# Side-chain preferences at a nanobody interface with a BLUF domain-containing protein

A binder for this site must cover small nonpolar patches while accommodating the charged groups around them. The target, a BLUF domain-containing protein from Rhodospirillales, presents proline-bearing loops beside a C-terminal helix that mixes leucine and tyrosine with acidic and basic residues.

Target sequence: MFTFDTTSDPFLRMSLTGTVTEDDERSYLEALKQLSERQSPFGLISIIDIESGEVTHETRRAQNMWFKENRAHLAEVCFGLVRVRPKIDPEESDEAFIRAMPFPTRRVAREEDVLPILRDWLELYDNKRGQA

Starting nanobody (VHH): QVQLQESGGGLVQPGGSLRLSCAASGTSIGNSFMGWYRQAPGKERELVASIFKTGSTTYAESVEGRFTISRDNVKNTLYLQMNSLKPEDTAMYYCRDMVEQSWGQGTQVTVSS

A model of the two together, with the target as the first chain:
Amino acid sequence: MFTFDTTSDPFLRMSLTGTVTEDDERSYLEALKQLSERQSPFGLISIIDIESGEVTHETRRAQNMWFKENRAHLAEVCFGLVRVRPKIDPEESDEAFIRAMPFPTRRVAREEDVLPILRDWLELYDNKRGQA
Amino acid sequence: QVQLQESGGGLVQPGGSLRLSCAASGTSIGNSFMGWYRQAPGKERELVASIFKTGSTTYAESVEGRFTISRDNVKNTLYLQMNSLKPEDTAMYYCRDMVEQSWGQGTQVTVSS
């Protein structure tokens, strides 16, 4: 199941949990399009806890192309991404992913840890805008 | 808790002006990220203007140059000055503390001849 919850704007929540279907992948790509069209600042919460099914190679390619095409825009409007991964292997590194992002990025196990991180990054983002 | 109360809405002719106010309590608006949202009939709620803790501002493209967000930190009040109003600006307008995720009750703005 994929969900895109914007009710906590500017903290936007994407969730991919349980069984992943073709409709879930289509909805995910549509949510990415909405992010690329957004002109106001936002922070992103990404929750992944898949039980069955997989994200197809086609969808992963589309995501990668979208990110490449929108990198400069996301650098301007996204104040950070917190990835929620409840089943994190502590031996698995996230450094390459974090380094690739044009905004602050962090991985956490628990969703309750997200808001303080995004609030801190919103303040940093605000100060950065004032230095221009 | 955080309480936000909007006022200053009403009926106005095209080309007219209105000033919306949002009185806040339980939060300091000078220490938060504040915004004005609007919801027109049959449409989704949209961000119109925002003001950061530092005083930096943002505007939706549809209102740029016509609307001005401001605040009085002593009175703990957020403002939206709306000039050159158009029928398309007809909506319920909401004040929001975007960090605390709080909404006001809204004030109706109607632009009609």
């Amino acid at each position: 199941m994929f969900t895109f919850d914007t009710t906590s704007d500017p903290f936007l929540r994407m969730s991919l949990t349980g069984t992943v279907t073709e409709d879930d992948e289509r909805s995910y790509l549509e949510a990415l399009k909405q992010l690329s069209e957004r002109q106001s600042p936002f922070g992103l919460i990404s929750i992944i806890d898949i039980e069955s099914g997989e994200v197809t190679h086609e969808t992963r390619r589309a995501q990668n192309m979208w990110f490449k095409e929108n990198r400069a825009h996301l650098a301007e409007v996204c104040f950070g991404l917190v990835r929620v991964r409840p089943k994190i292997d502590p031996e698995e590194s996230d450094e390459a992913f974090i380094r690739a992002m044009p905004f602050p990025t962090r991985r956490v196990a628990r969703e309750e840890d997200v808001l303080p991180i995004l609030r801190d990054w919103l303040e940093l983002y605000d100060n950065k805008r004032g230095q221009a | 808790q955080v309480q936000l109360q909007e006022s200053g809405g009403g009926l106005v002719q095209p080309g007219g002006s209105l000033r919306l106010s949002c009185a806040a309590s339980g939060t300091s608006i000078g220490n938060s990220f504040m915004g004005w949202y609007r919801q027109a009939p049959g449409k989704e709620r949209e961000l119109v203007a925002s003001i950061f803790k530092t005083g930096s501002t943002t505007y939706a493209e549809s209102v740029e140059g016509r609307f001005t967000i401001s605040r009085d930190n002593v009175k703990n009040t957020l403002y939206l000055q709306m000039n050159s109003l158009k029928p398309e600006d007809t909506a319920m307008y909401y004040c929001r503390d975007m960090v605390e995720q709080s909404w006001g009750q809204g004030t109706q703005v109607t632009v009609s001849s």

All structures here are computed rather than measured, so every effect on binding is a prediction. Residues are numbered sequentially along each chain, not by an antibody scheme. Each round applies a mutation to the incumbent, the best binder so far, and compares the two.

## Around target Pro10 and the C-terminal helix

In round 1, F33I in CDR1 is predicted to impair binding greatly. The binder's Phe33 rests against target Pro10 and Leu122, bridging the N-terminal loop and the helix, whereas the isoleucine variant cannot be placed with confidence. A shorter, branched side chain probably cannot span this patch as a flat ring does.

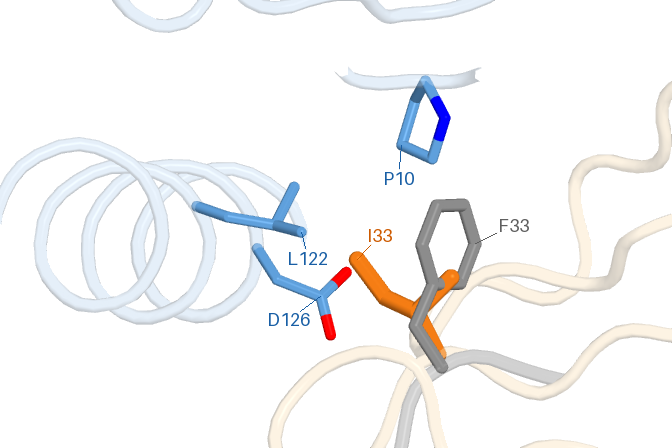
F33I beside target Pro10, Leu122 and Asp126, with the old side chain in gray, the new one in orange and target residues in blue. Throughout, dashed lines are the polar contacts of just the one model drawn; some don't hold up in repeat predictions, and the text doesn't count them.

Round 2 tests M98F in CDR3 and gives a large predicted loss. Met98 of the binder lies against target Pro10, and with phenylalanine no reliable binding geometry emerges. Both residues are nonpolar, which suggests that shape matters: a flexible methionine can bend around a proline where a rigid ring may not fit.

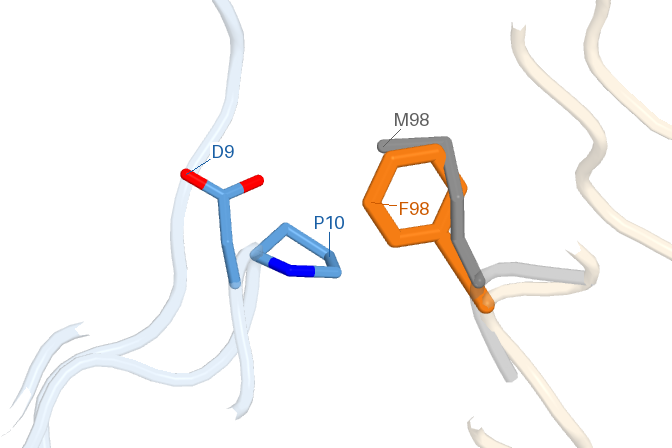
M98F laid onto the earlier design's pose, with target Asp9 and Pro10.

The CDR2 mutation S56L, in round 3, is predicted to impair binding. The binder's Ser56 only grazes target Asp126 and Arg129, yet the leucine variant has no dependable placement. A small hydroxyl side chain may suit these charged neighbors better than a larger hydrocarbon that cannot form hydrogen bonds.

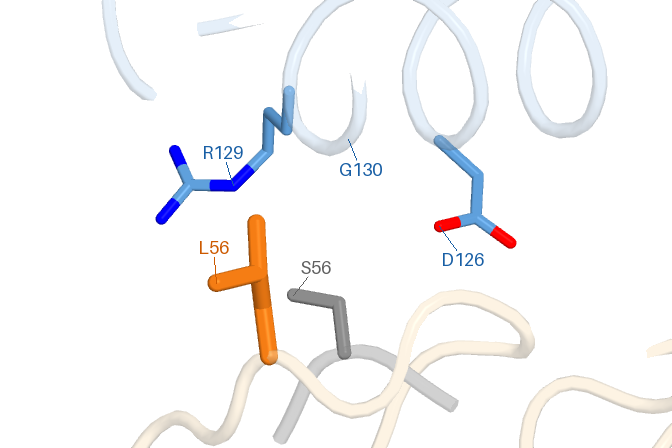
S56L near target Asp126, Arg129 and Gly130.

Round 4 introduces F33L, with a large predicted loss. The original ring contacts target Pro10 and Leu122, and replacing it leaves the complex uncertain. Leucine branches farther from the backbone than isoleucine but also fares badly, so hydrophobicity alone appears insufficient here.

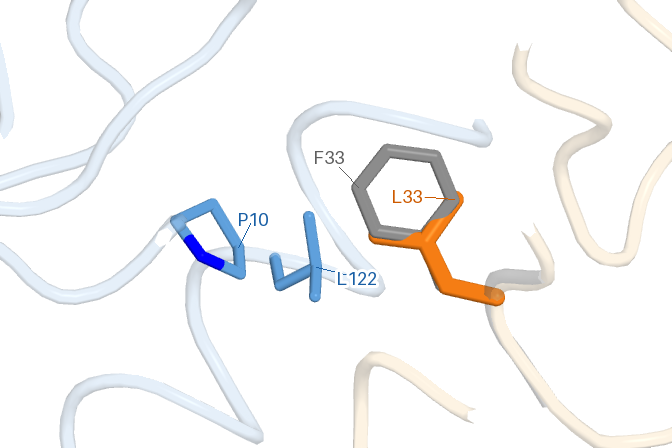
F33L superimposed on the earlier design's pose, with target Pro10 and Leu122.

In round 5, F52Y in CDR2 is predicted to impair binding severely. The binder's Phe52 nestles among target Pro41, Tyr125, Asp126 and Arg129, but the tyrosine variant has no well-defined orientation. Tyrosine adds only a hydroxyl, which may lack room or a hydrogen-bond partner in these close surroundings.

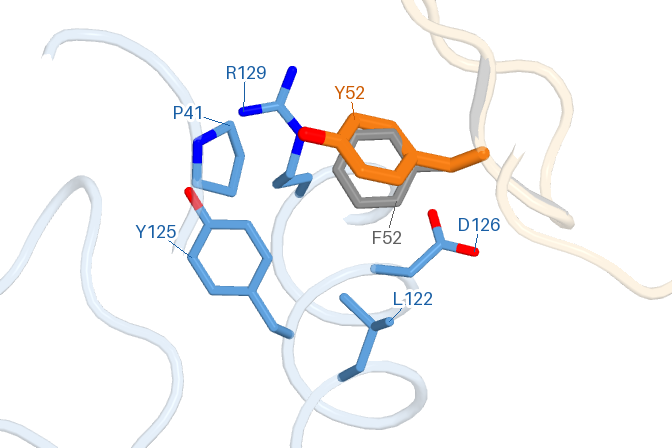
F52Y laid onto the earlier design's pose, among target Pro41, Leu122, Tyr125, Asp126 and Arg129.

E100W in CDR3 brings a predicted loss in round 6. Glu100 of the binder makes only marginal contact with target Arg119, and the tryptophan variant cannot be positioned reliably. The glutamate may offer a longer-range attraction to the arginine, or the indole may simply be too bulky.

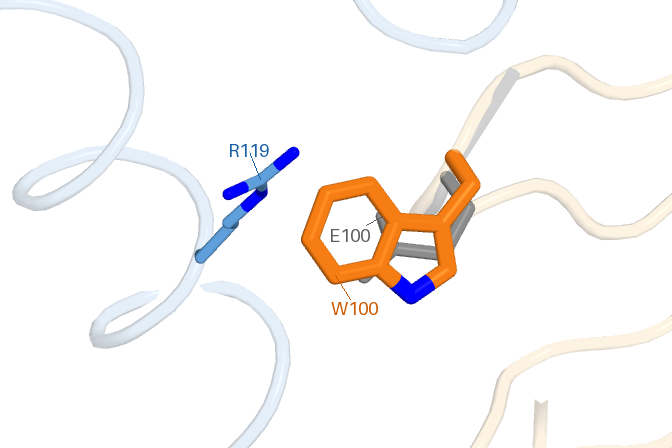
E100W overlaid on the earlier design's pose, beside target Arg119.

Round 7 makes the CDR2 mutation T54N, and the predicted loss is large. The binder's Thr54 sits against target Asp126 and hydrogen-bonds to it through both backbone and side chain. With asparagine, the model gives no trustworthy arrangement. Its longer amide probably cannot reproduce the geometry of a hydroxyl held close to the backbone.

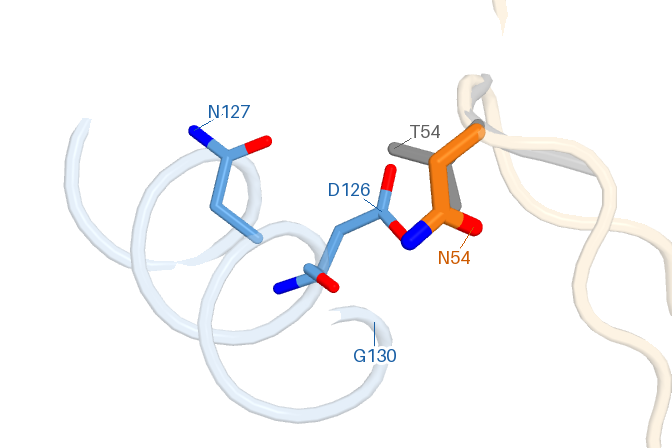
T54N laid onto the earlier design's pose, with target Asp126, Asn127 and Gly130.

## CDR3 and the target's N-terminal loop

In round 8, R96D is predicted to impair binding greatly. Arg96 of the binder hydrogen-bonds to the backbone of target Thr7 and Asp9, while the aspartate variant's placement is unresolved. Aspartate lacks arginine's reach and hydrogen-bond donors, and its charge is likely unwelcome near target Asp9.

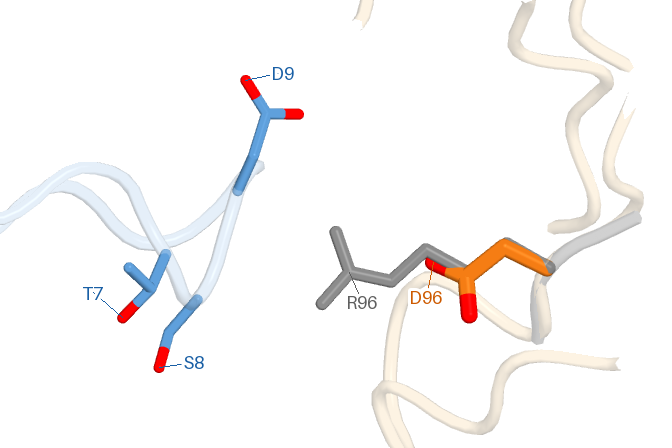
R96D superimposed on the earlier design's pose, with target Thr7, Ser8 and Asp9.

Q101Y, in round 9, produces a large predicted loss. The binder's Gln101 lies against target Ser8 and hydrogen-bonds to the backbone of Ser8 and Asp9. No convincing complex is obtained with tyrosine, perhaps because its ring cannot follow the loop as a slender amide does. The starting design remains the incumbent.

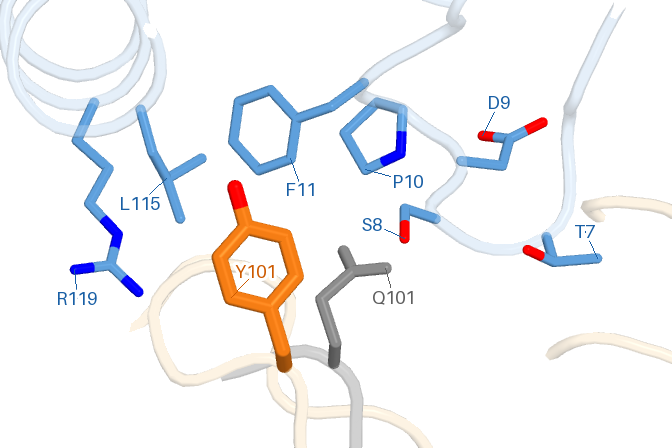
Q101Y with target Thr7, Ser8, Asp9, Pro10, Phe11, Leu115 and Arg119.

## The target's proline patches and the adjoining helix

Round 10 tests T58F in CDR2, which is predicted to improve binding. The binder's Thr58 merely brushes target Arg129, whereas Phe58 lies across target Gln39, Ser40 and Pro41. The ring appears to reach loop surface that threonine leaves uncovered, and aromatic faces generally pair well with proline. This variant becomes the incumbent.

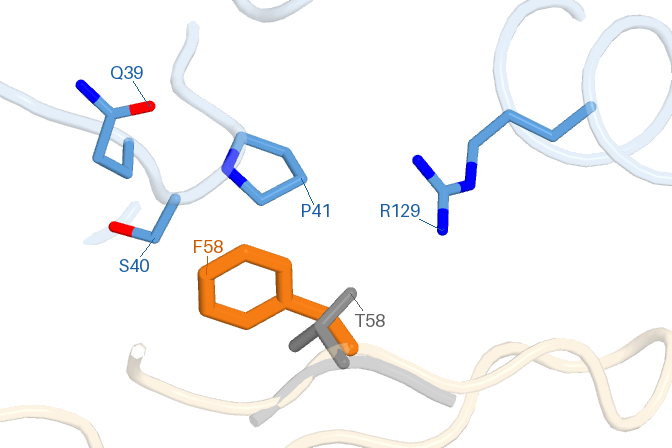
T58F with target Gln39, Ser40, Pro41 and Arg129.

In round 11, M98A gives a large predicted loss. The contact between binder Met98 and target Pro10 disappears, and the nanobody adopts a different pose in which the Ala98 backbone hydrogen-bonds to target Trp121. The shift suggests that methionine helps hold the original orientation and that a methyl group is too small to do so.

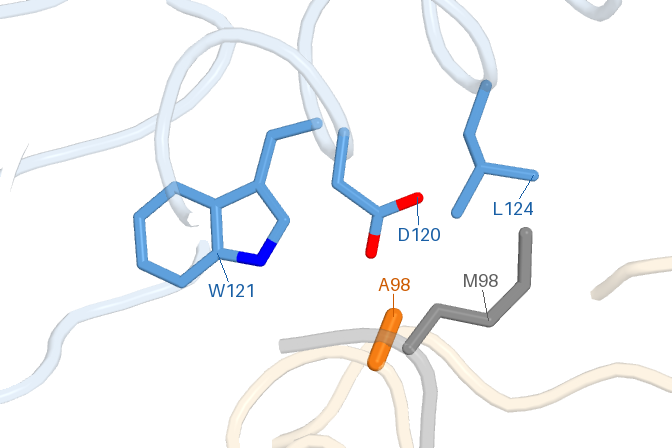
M98A with the old binder laid onto the new pose, near target Asp120, Trp121 and Leu124.

T54S yields a predicted gain in round 12. The binder's Ser54 keeps the backbone and side-chain hydrogen bonds to target Asp126 but no longer presses against it as threonine does. These contacts do not explain the gain, although removing the methyl group may let the hydroxyl settle more comfortably. Ser54 is carried forward with Phe58.

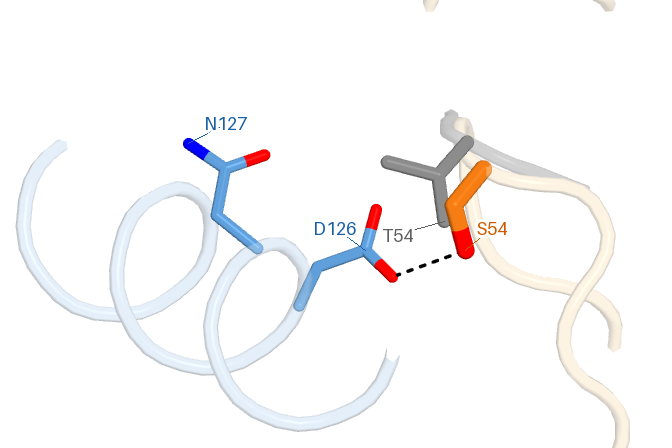
T54S beside target Asp126 and Asn127.

Round 13 introduces F52N, which is predicted to impair binding severely. In the incumbent, Phe52 touches target Leu122 as well as Pro41, Tyr125, Asp126 and Arg129. The asparagine variant has no assured placement, plausibly because a small polar amide cannot fill this space. Together with F52Y, the result points to a preference for a wholly nonpolar ring.

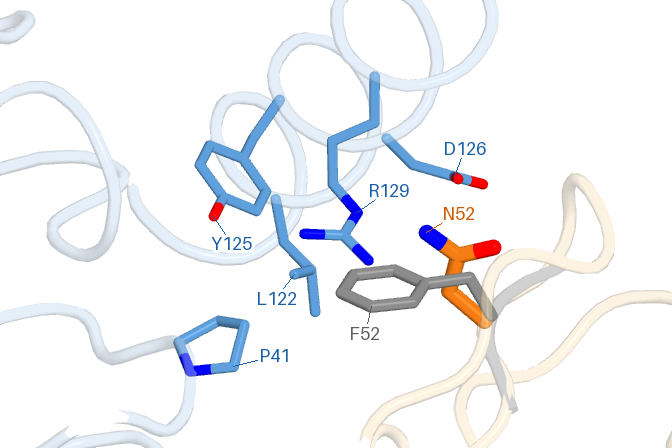
F52N laid onto the earlier design's pose, among target Pro41, Leu122, Tyr125, Asp126 and Arg129.

With F58L in round 14, the predicted loss is large. The binder's Phe58 covers target Gln39, Ser40 and Pro41, and with leucine the binding geometry becomes uncertain. The benefit at this position therefore seems to depend on the breadth and flatness of the ring, beyond its nonpolar character.

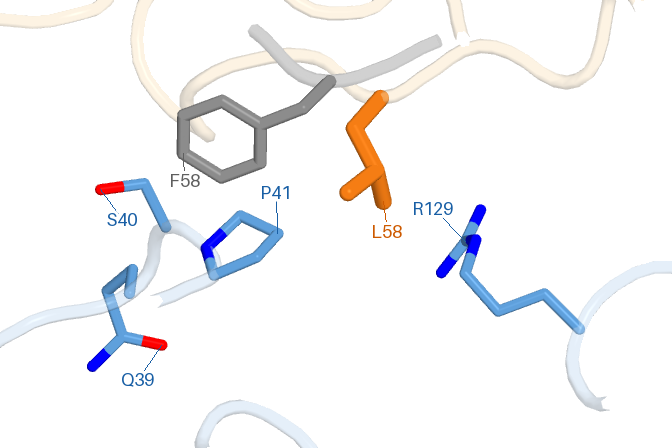
F58L near target Gln39, Ser40, Pro41 and Arg129.

In round 15, F33Y is predicted to improve binding. Like phenylalanine, the binder's Tyr33 rests on target Pro10 and Leu122, preserving the aromatic surface that isoleucine and leucine lack. No new hydrogen bond to the target appears, so the contacts leave the gain unexplained. Tyr33 joins Ser54 and Phe58 in the incumbent.

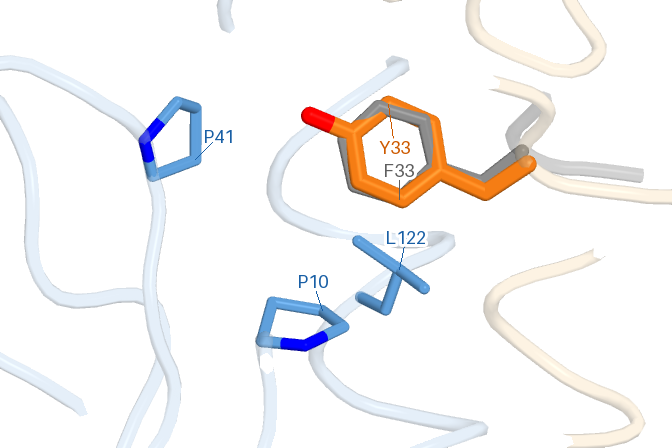
F33Y with target Pro10, Pro41 and Leu122.

M98R, in round 16, results in a large predicted loss. The binder's Arg98 keeps methionine's contact with target Pro10 and adds a salt bridge to target Asp9, but it also approaches the positively charged target Arg38. Elsewhere, binder Tyr37 no longer lies snugly against Asp9, and binder Gln101 loses a hydrogen bond to target Ser8. Repulsion and these disturbances probably outweigh the new ion pair.

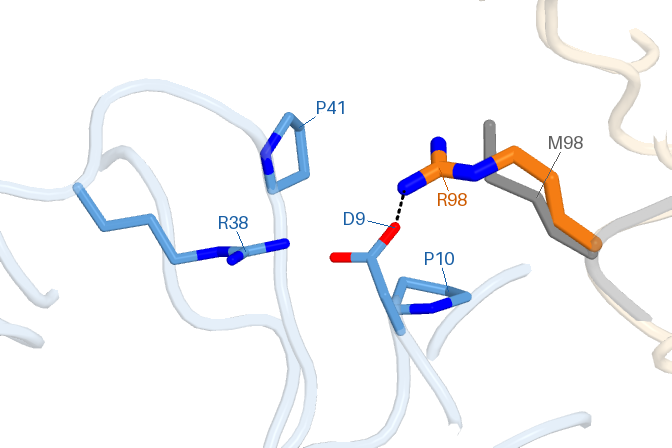
M98R among target Asp9, Pro10, Arg38 and Pro41.

## CDR2 at target Asp126

Round 17 tests S54Y, which is predicted to impair binding greatly. The binder's Tyr54 keeps the backbone hydrogen bond to target Asp126 and leans on Asp126 and Asn127, but serine's side-chain bond is gone. Although binder Lys53 gains a backbone hydrogen bond to Asp126, target Arg129 loses its contact with binder Phe52 and its hydrogen bonds to binder Ser56 and Thr57. The bulky ring may push CDR2 out of register with the helix.

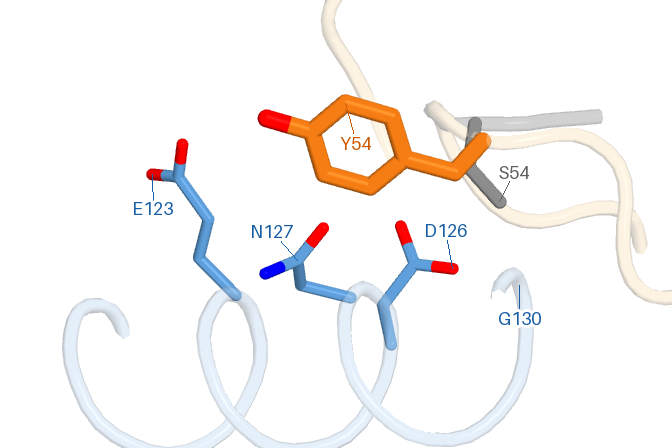
S54Y with target Glu123, Asp126, Asn127 and Gly130.

In round 18, S54N causes a large predicted loss. The binder's Asn54 sits against target Asp126 and retains its own backbone hydrogen bond, but its side chain bonds to that residue's backbone instead of the carboxylate. Binder Lys53 again gains a backbone bond to Asp126. Meanwhile, binder Phe52 parts from target Leu122, binder Phe58 from target Pro41, and binder Thr57 loses its backbone bond to target Arg129. Even a modestly longer side chain seems to unsettle the loop, in keeping with T54N.

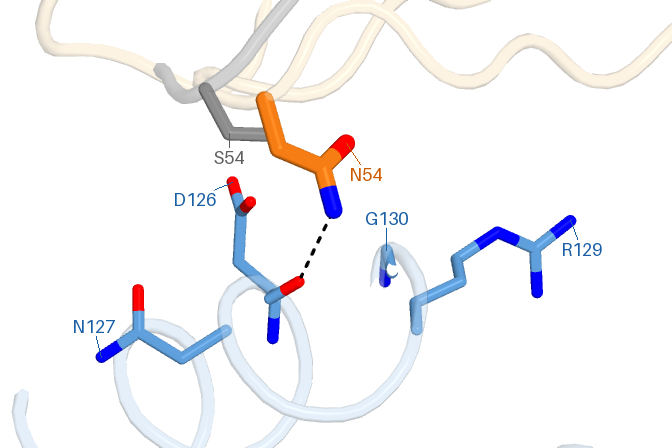
S54N with target Asp126, Asn127, Arg129 and Gly130.

## The assembled interface

The best design overall carries F33Y, T54S and T58F. It shows a large predicted gain over the starting nanobody, and its interface is modeled with confidence.

Final sequence: QVQLQESGGGLVQPGGSLRLSCAASGTSIGNSYMGWYRQAPGKERELVASIFKSGSTFYAESVEGRFTISRDNVKNTLYLQMNSLKPEDTAMYYCRDMVEQSWGQGTQVTVSS

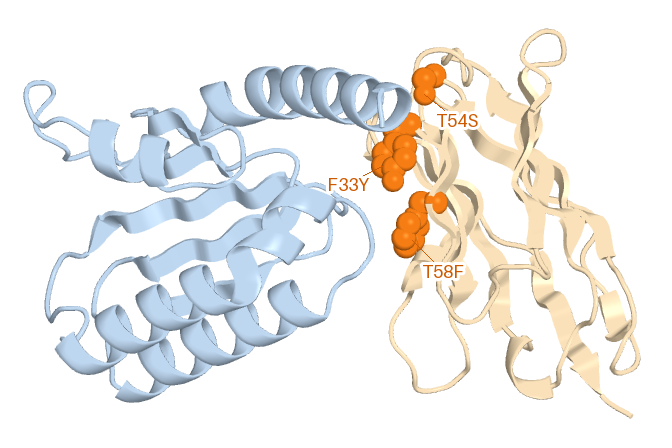
The whole final complex, with the target in pale blue, the binder in pale orange and the side chains that differ from the start as orange spheres.

The predictions favor aromatic rings over the target's prolines: tyrosine at binder position 33 against Pro10 and Leu122, phenylalanine at 52 between Pro41 and the helix, and phenylalanine at 58 across Gln39, Ser40 and Pro41. At binder position 98, also beside Pro10, they prefer flexible, uncharged methionine to phenylalanine, alanine or arginine.

Around these patches, the models favor closely matched polar groups. A small hydroxyl side chain at binder position 54, preferably serine, meets target Asp126. Binder Lys53 pairs with target Glu123, binder Ser56 and the Thr57 backbone engage target Arg129, and the binder's Val99 backbone bonds to target Arg119. The binder's Tyr37, Arg96 and Gln101 hydrogen-bond to the target's N-terminal loop.

The predictions disfavor branched aliphatic replacements for the rings at binder positions 33 and 58, added polarity at 52, side chains longer than threonine at 54, and charge reversal at 96. They also argue against bulky hydrophobic or aromatic residues at 56, 100 and 101, where this target appears to prefer smaller polar or charged partners.